Target, an ArsR family transcriptional regulator from Thiomicrospira: MTNFWHSLPLDQLAAHGKVISDPVRLRLLTLLASQPSLCVCELVSATALGQSLISRHLAYLKRHGWVDAQRQGAWMHYQLITPLPLPIEPWLQAWQTHPDFVADFARLSAPTC

Starting design, a 90-residue minibinder: PTREEIIDEFFLDGALTAGSETAHREGSPELGELAAELFLAVRRGTAEEYIERKARDGELRRRLEEILEEARRDVAAFLEFAEDVADEEQ

A model of the two together, with the target as the first chain:
């Protein structure tokens, strides 16, 4: 697969920049980078935010090609799309120990979905 | 895609995530599926008819009515968000 971000028009690159300009979406992306997949309940628990807010941001990420969703029974699981629309994987790895993100990881429970 | 198609796609996603969280919180895949369908029924204005059709006993009716109260607030917020995204793509 070719690296499609090399051929994106400038307005599409800017739209992807908007995706990562929101703290909730950065937290979701950083959490998702730490695991092969996470279910909605794990993301809600880890962020300590309301389910409705998480749902809207996940839909936004999915719409813009940052995450995929899969149903497993009644549960929805999310994973990052590889490669990401912008090449920020090193940042998502580094942010896992950043003070503003570390509380989310402390709340991340063992997957049971 | 039309503006309405974009909004509808968002509502399908929202229904599935609402159902997933309900299934986990309640320990009930069945309630999760009902919650997802109720989310969409609120969007369509048919939620009361849906509950009448699905509630087999008073306990299930009570739980669906509780879920309905959540869904009304969530659908309103979700619509506003979905419209903003559709407008961005125009």

The site includes a helical stretch of the target from Gln51 to His64, the nearby Val40 and Cys41, and the strands and loop from Arg71 to Tyr78. The binder meets it mainly with helices 1 and 4. All structures and outcomes here are computed predictions, and none has been tested by experiment. Each mutant is made from the template, the best design so far, and compared with it.

## Mutant 1

Problem: What do Ile6→Tyr in helix 1 and Val85→Glu in helix 4 do together?

Solution: The mutant scores far below the template. Ile6 lies against target Arg63 and Val85 against target Tyr60, but the mutant cannot be placed reliably. Added bulk or charge may disturb these nonpolar contacts.

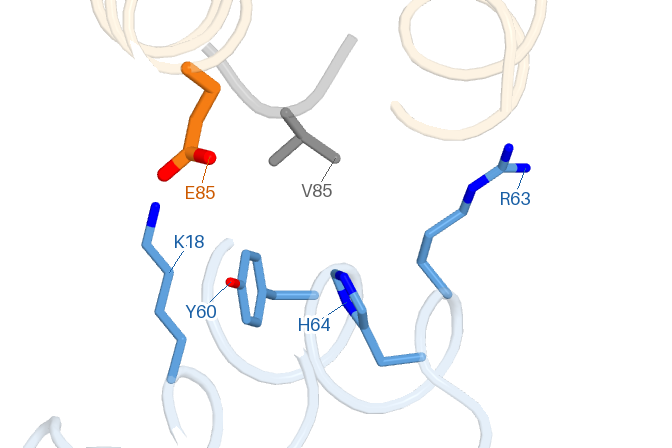
Val85→Glu near target Tyr60 and Arg63, with the mutant laid onto the template's pose (old side chain gray, new orange, target residues blue). Throughout, dashed lines are the polar contacts of just the one model drawn; the discussion ignores those that don't recur across predictions.

## Mutant 2

Problem: How do Asp74→Glu and Glu88→Arg in helix 4 fare?

Solution: They score far below the template. Binder Asp74 rests on target Ser52, while Glu88 grazes target Lys18 and Tyr60. Arginine might repel that lysine, but the mutant's pose is uncertain and neither edit is isolated.

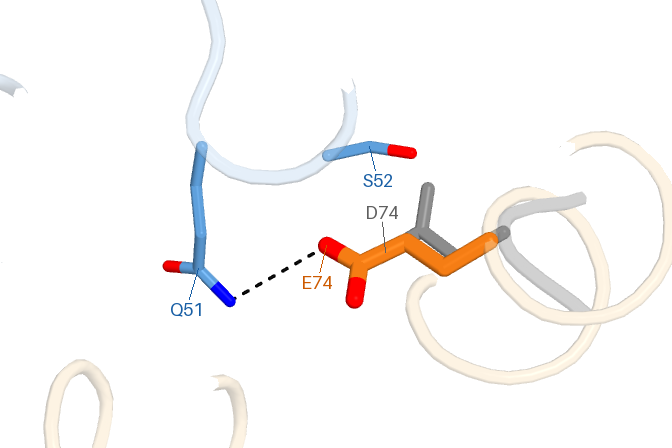
Asp74→Glu beside target Gln51 and Ser52.

## Mutant 3

Problem: What follows from Asp13→Tyr in helix 1 with Glu88→Tyr?

Solution: This pair scores far below the template, with no dependable pose. Asp13 touches target Ala59 and forms a salt bridge with target Lys62, which tyrosine cannot do. Losing either acid could matter.

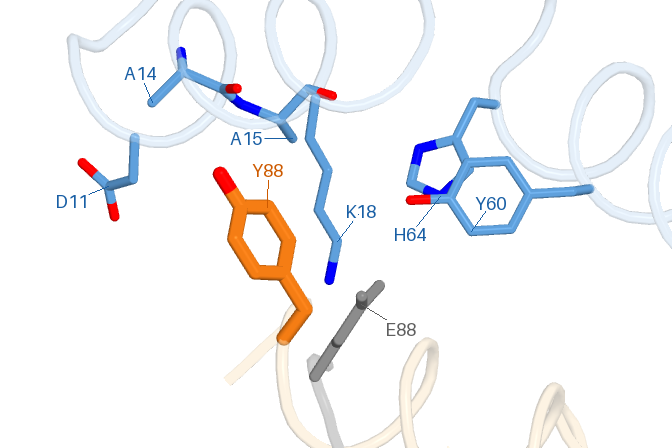
Glu88→Tyr near target Lys18, Tyr60 and His64.

## Mutant 4

Problem: What does Phe81→Ile in helix 4 do alone?

Solution: It scores far below the template. The phenyl ring lies against target Arg56 and Tyr60. Isoleucine is shorter and branches near the backbone, so it may fit poorly, though no reliable pose emerges to show this.

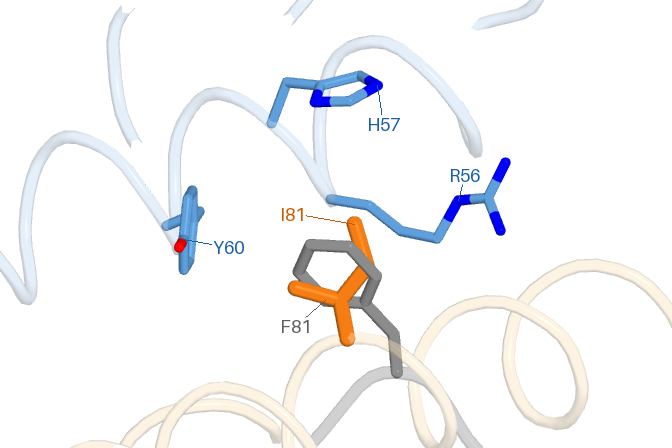
Phe81→Ile beside target Arg56, His57 and Tyr60.

## Mutant 5

Problem: What happens with Ala18→Glu and Gly19→Ser in helix 1?

Solution: The mutant scores far below the template and has no clear placement. Binder Ala18 only brushes target Gln51, and Gly19 target Ala74. Such light contacts do not explain the drop.

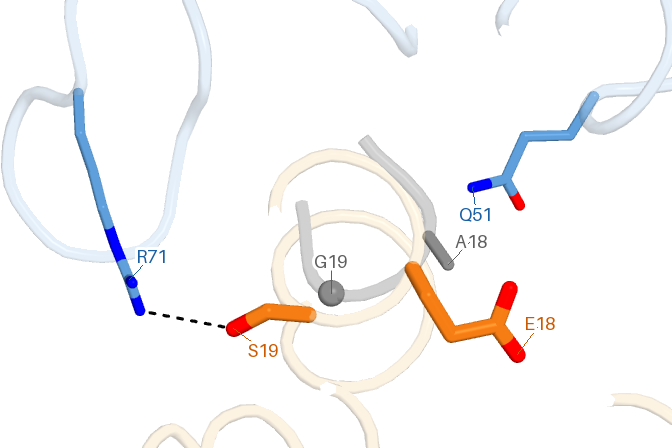
Ala18→Glu and Gly19→Ser near target Gln51 and Arg71.

## Mutant 6

Problem: How does His24→Val in helix 1 combine with Glu89→Asp in helix 4?

Solution: The combination scores below the template. Valine keeps histidine's contact with target Cys41 and adds target Trp75 and Cys113, while aspartate preserves the salt bridge to target Arg63. Binder Ser20 and Glu88 also gain hydrogen bonds, so the contacts leave the decline unexplained.

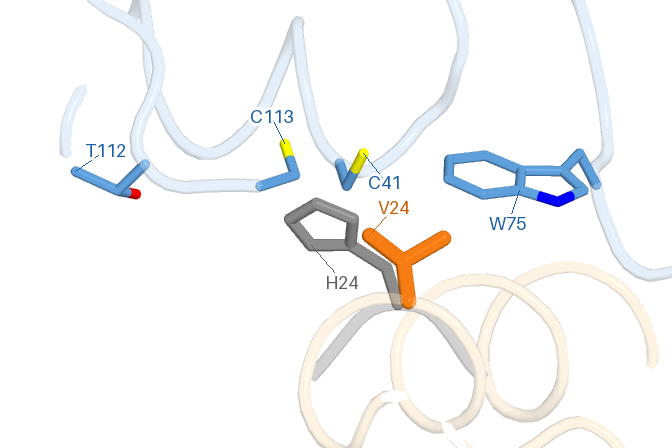
His24→Val among target Cys41, Trp75 and Cys113.

## Mutant 7

Problem: Where do Ile6→His and Glu89→Ser leave the design?

Solution: It scores far below the template, and its pose becomes uncertain. Both original residues meet target Arg63, one by packing and one by charge. The edits may weaken that hold from both sides.

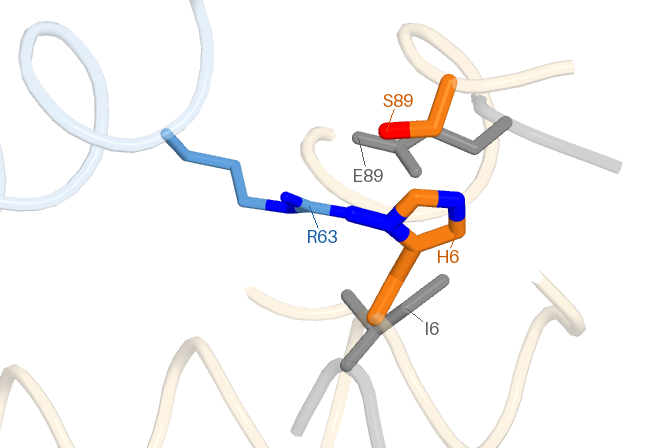
Ile6→His and Glu89→Ser around target Arg63.

## Mutant 8

Problem: What is the effect of Glu89→Gln alone?

Solution: The mutant scores far below the template and cannot be positioned with confidence. Glutamine has nearly glutamate's shape but no charge for a salt bridge with target Arg63. This suggests that the charge matters, consistent with the interface surviving with aspartate but not serine.

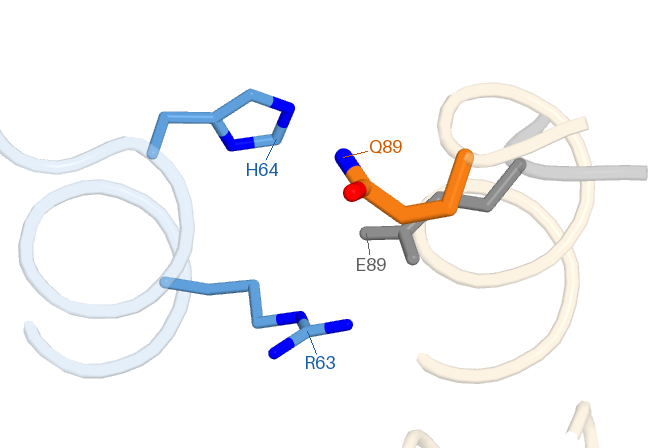
Glu89→Gln beside target Arg63 and His64.

## Mutant 9

Problem: How does Thr17→Asn in helix 1 compare?

Solution: It scores above the template and replaces it. Like threonine, asparagine sits against target Val40, Ser55 and Tyr78 and hydrogen-bonds to that serine. Its amide also bonds to the tyrosine, a plausible source of the gain.

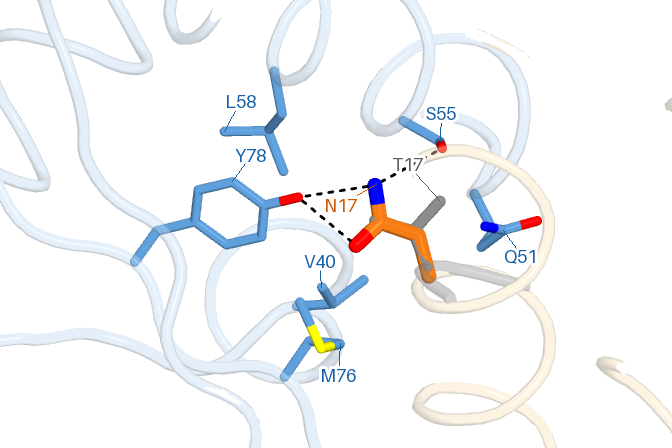
Thr17→Asn among target Val40, Ser55 and Tyr78.

## Mutant 10

Problem: What does Asn17→Ile do at the same position?

Solution: Isoleucine scores far below the template. It touches the same residues but cannot hydrogen-bond to target Ser55 or Tyr78, probably leaving their hydroxyls poorly satisfied. Neighbouring contacts rearrange too, with binder Leu16 leaving target Arg71 and binder Ala23 and Pro29 leaving target Trp75.

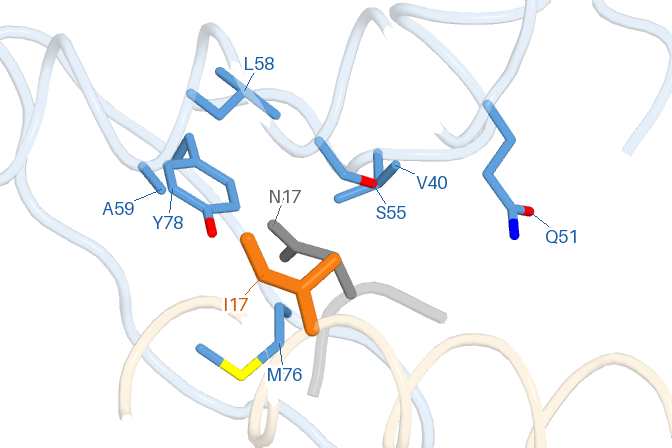
Asn17→Ile among target Val40, Ser55 and Tyr78.

## Mutant 11

Problem: How do Glu9→Asp in helix 1 and Glu88→Pro fare?

Solution: Together they score far below the template. There, Glu9 forms a salt bridge with target Arg63 and Glu88 with target Lys18. Neither replacement keeps a stable contact, and the binder shifts. Aspartate may be too short, while proline removes a charge and can distort a helix.

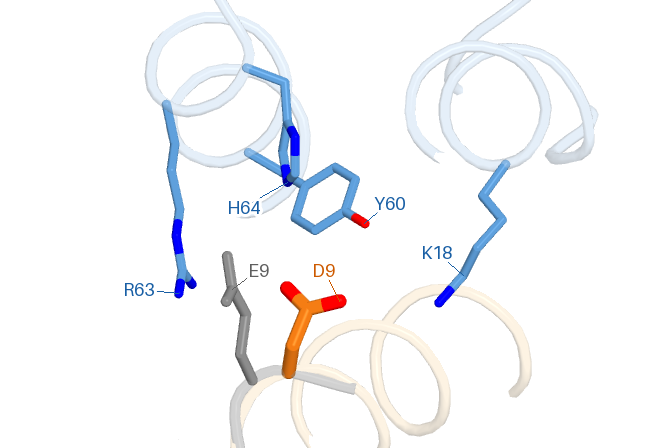
Glu9→Asp near target Arg63, with the old binder laid onto the new pose.

## Mutant 12

Problem: What comes of Leu16→Gln in helix 1 with Phe81→Tyr?

Solution: The result scores far below the template. Leucine touches target Arg71 and Met76, whereas the polar glutamine keeps only the methionine. Tyrosine retains the contacts with target Arg56 and Tyr60. The visible loss is at position 16, but the added hydroxyl at 81 could also contribute.

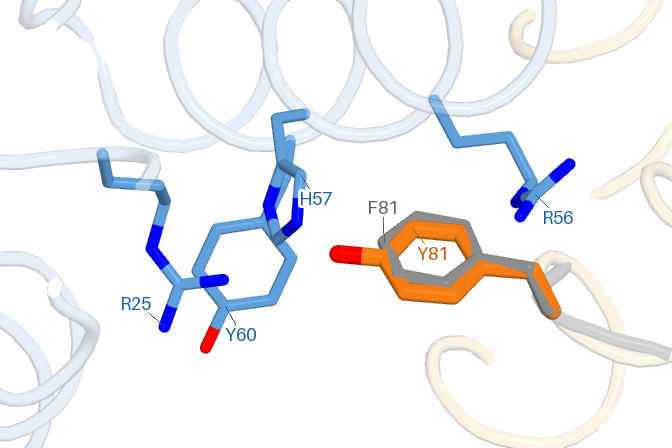
Phe81→Tyr near target Arg25, Arg56 and Tyr60.

## Mutant 13

Problem: What do Glu21→Tyr in helix 1 and Glu33→Leu in helix 2 do?

Solution: The mutant scores above the template, and both edits carry forward. Glu21 touches target Gln51, while tyrosine also covers target Cys41 and Val44. Glu33 only skims target Arg71, while leucine settles against target Ala74. Added nonpolar contact at either position could account for the gain.

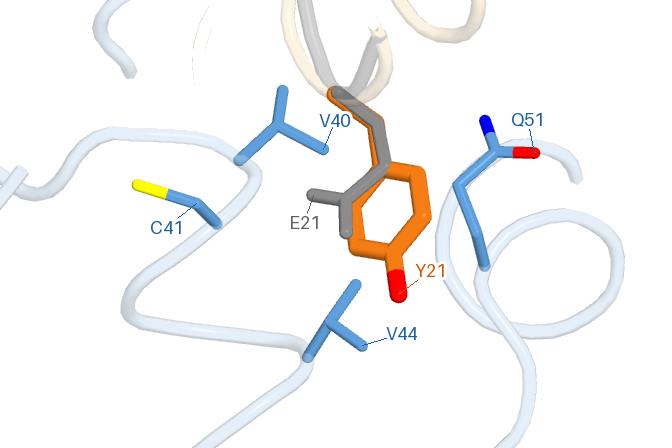
Glu21→Tyr beside target Cys41, Val44 and Gln51.

## Mutant 14

Problem: What is the effect of Ala47→Gly in helix 3?

Solution: It scores about level with the template, which stays. Neither residue makes lasting contact with the target. Binder Ser20 loses its contact with target Val40, at no evident cost.

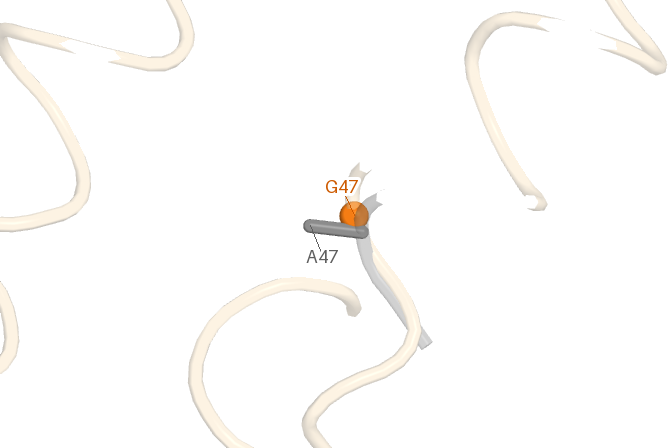
Ala47→Gly, with no target residue close enough to draw.

## Mutant 15

Problem: How does Phe81→Lys compare?

Solution: The two designs score about the same, and the template is kept. Lysine still lies against target Tyr60, but leaves target Arg56 and approaches the like charge of target Arg25. Binder Ala77 picks up the Arg56 contact, perhaps compensating. A ring is evidently not essential, and a flexible chain may fit where branched isoleucine does not.

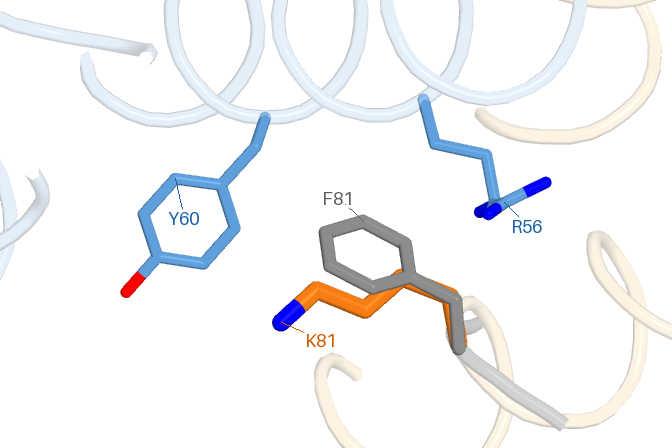
Phe81→Lys beside target Arg56 and Tyr60.

## Mutant 16

Problem: What happens with Phe10→Met and His24→Ser in helix 1?

Solution: This mutant scores above the template and takes its place. Methionine keeps phenylalanine's contacts with target Ala59 and Arg63 but gives up target Tyr60. Serine stays against target Cys41, leaves target Cys113 and gains a hydrogen bond to target Trp75. That bond may help, though the two edits cannot be separated.

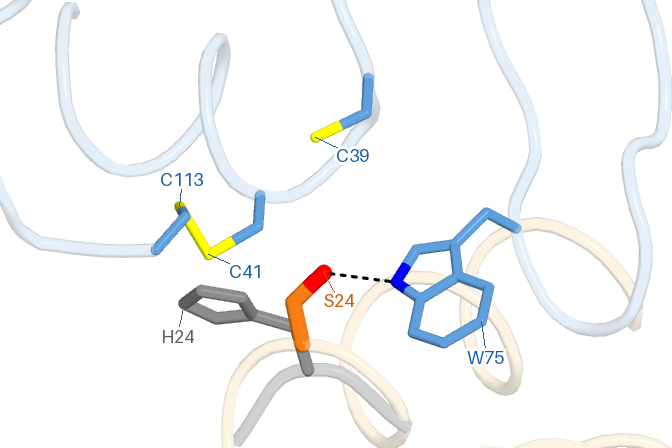
His24→Ser near target Cys41, Trp75 and Cys113.

## Mutant 17

Problem: Where do Asn17→Ser and, in helix 2, Pro29→Glu leave the design?

Solution: It scores roughly even with the template, so neither edit is kept. Serine still hydrogen-bonds to target Ser55 but loses target Val40 and Tyr78. Glutamate keeps proline's contact with target Trp75, adds target Gly73 and Ala74, and bonds to that alanine's backbone. A loss and a gain may cancel.

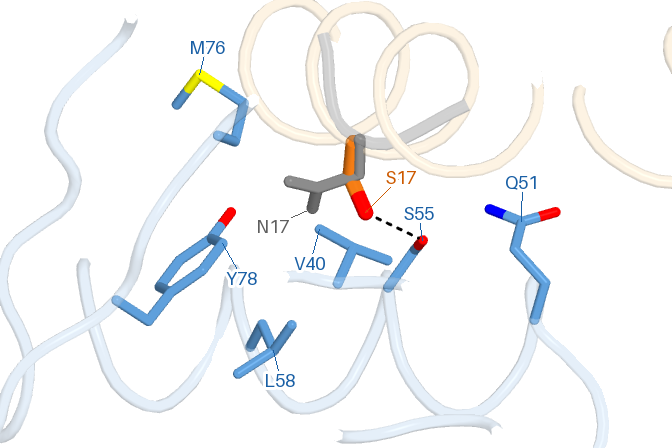
Asn17→Ser near target Val40, Ser55 and Tyr78.

## Mutant 18

Problem: How do Ser20→Thr and Ser24→Lys in helix 1 fare?

Solution: The pair scores below the template. Threonine still hydrogen-bonds to the backbone of target Ala74 and Met76 but no longer packs against the methionine. Lysine touches target Cys41 and Trp75 without serine's hydrogen bond. Binder Pro29 and Leu33 also lose contact with the target, suggesting that the larger side chains crowd this region.

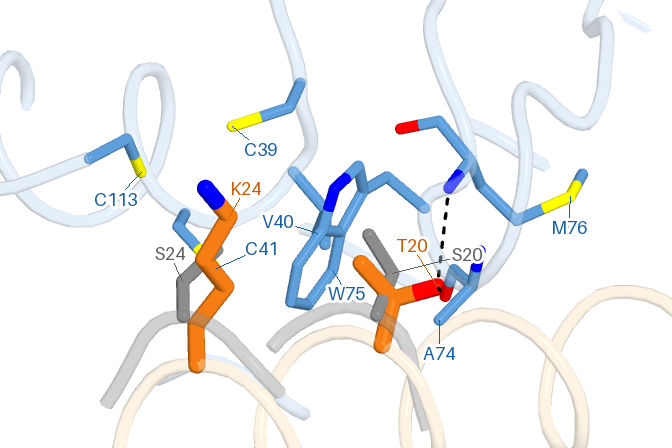
Ser20→Thr and Ser24→Lys near target Cys41, Ala74, Trp75 and Met76.

## The final design

Mutant 16 is the best overall. It carries Phe10→Met, Thr17→Asn, Glu21→Tyr, His24→Ser and Glu33→Leu, and scores far above the starting design with a confidently predicted interface.

Final sequence: PTREEIIDEMFLDGALNAGSYTASREGSPELGLLAAELFLAVRRGTAEEYIERKARDGELRRRLEEILEEARRDVAAFLEFAEDVADEEQ

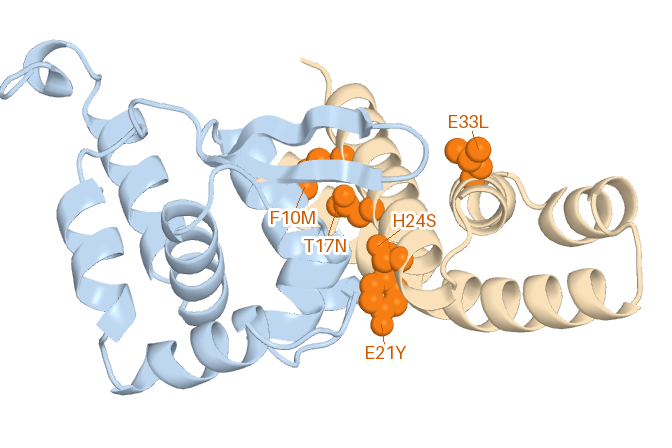
The whole final complex, with the target pale blue, the binder pale orange and side chains that differ from the start as orange spheres.

## What this target wants

The predictions favor a hydrogen-bonding side chain at binder position 17, especially asparagine, which reaches both target Ser55 and Tyr78. They also favor a negative charge at 89, facing target Arg63. These two lessons rest on single edits.

Paired edits give softer guidance. The favored pattern has small serines at binder positions 20 and 24 along target Ala74 to Met76, Tyr21 over target Cys41 and Val44, and Leu33 against target Ala74. Binder Glu9 and Asp13 pair with target Arg63 and Lys62, while Ile6, Met10, Leu16 and Val85 supply nonpolar packing. Binder Phe78, never edited, and Phe81 cover target Arg56, though lysine does about as well at 81.

The clearest things to avoid are isoleucine at 17 or 81 and a neutral residue at 89. The predictions also caution against enlarging the two serines, shortening Glu9 or replacing Glu88, although each was tried only alongside another edit.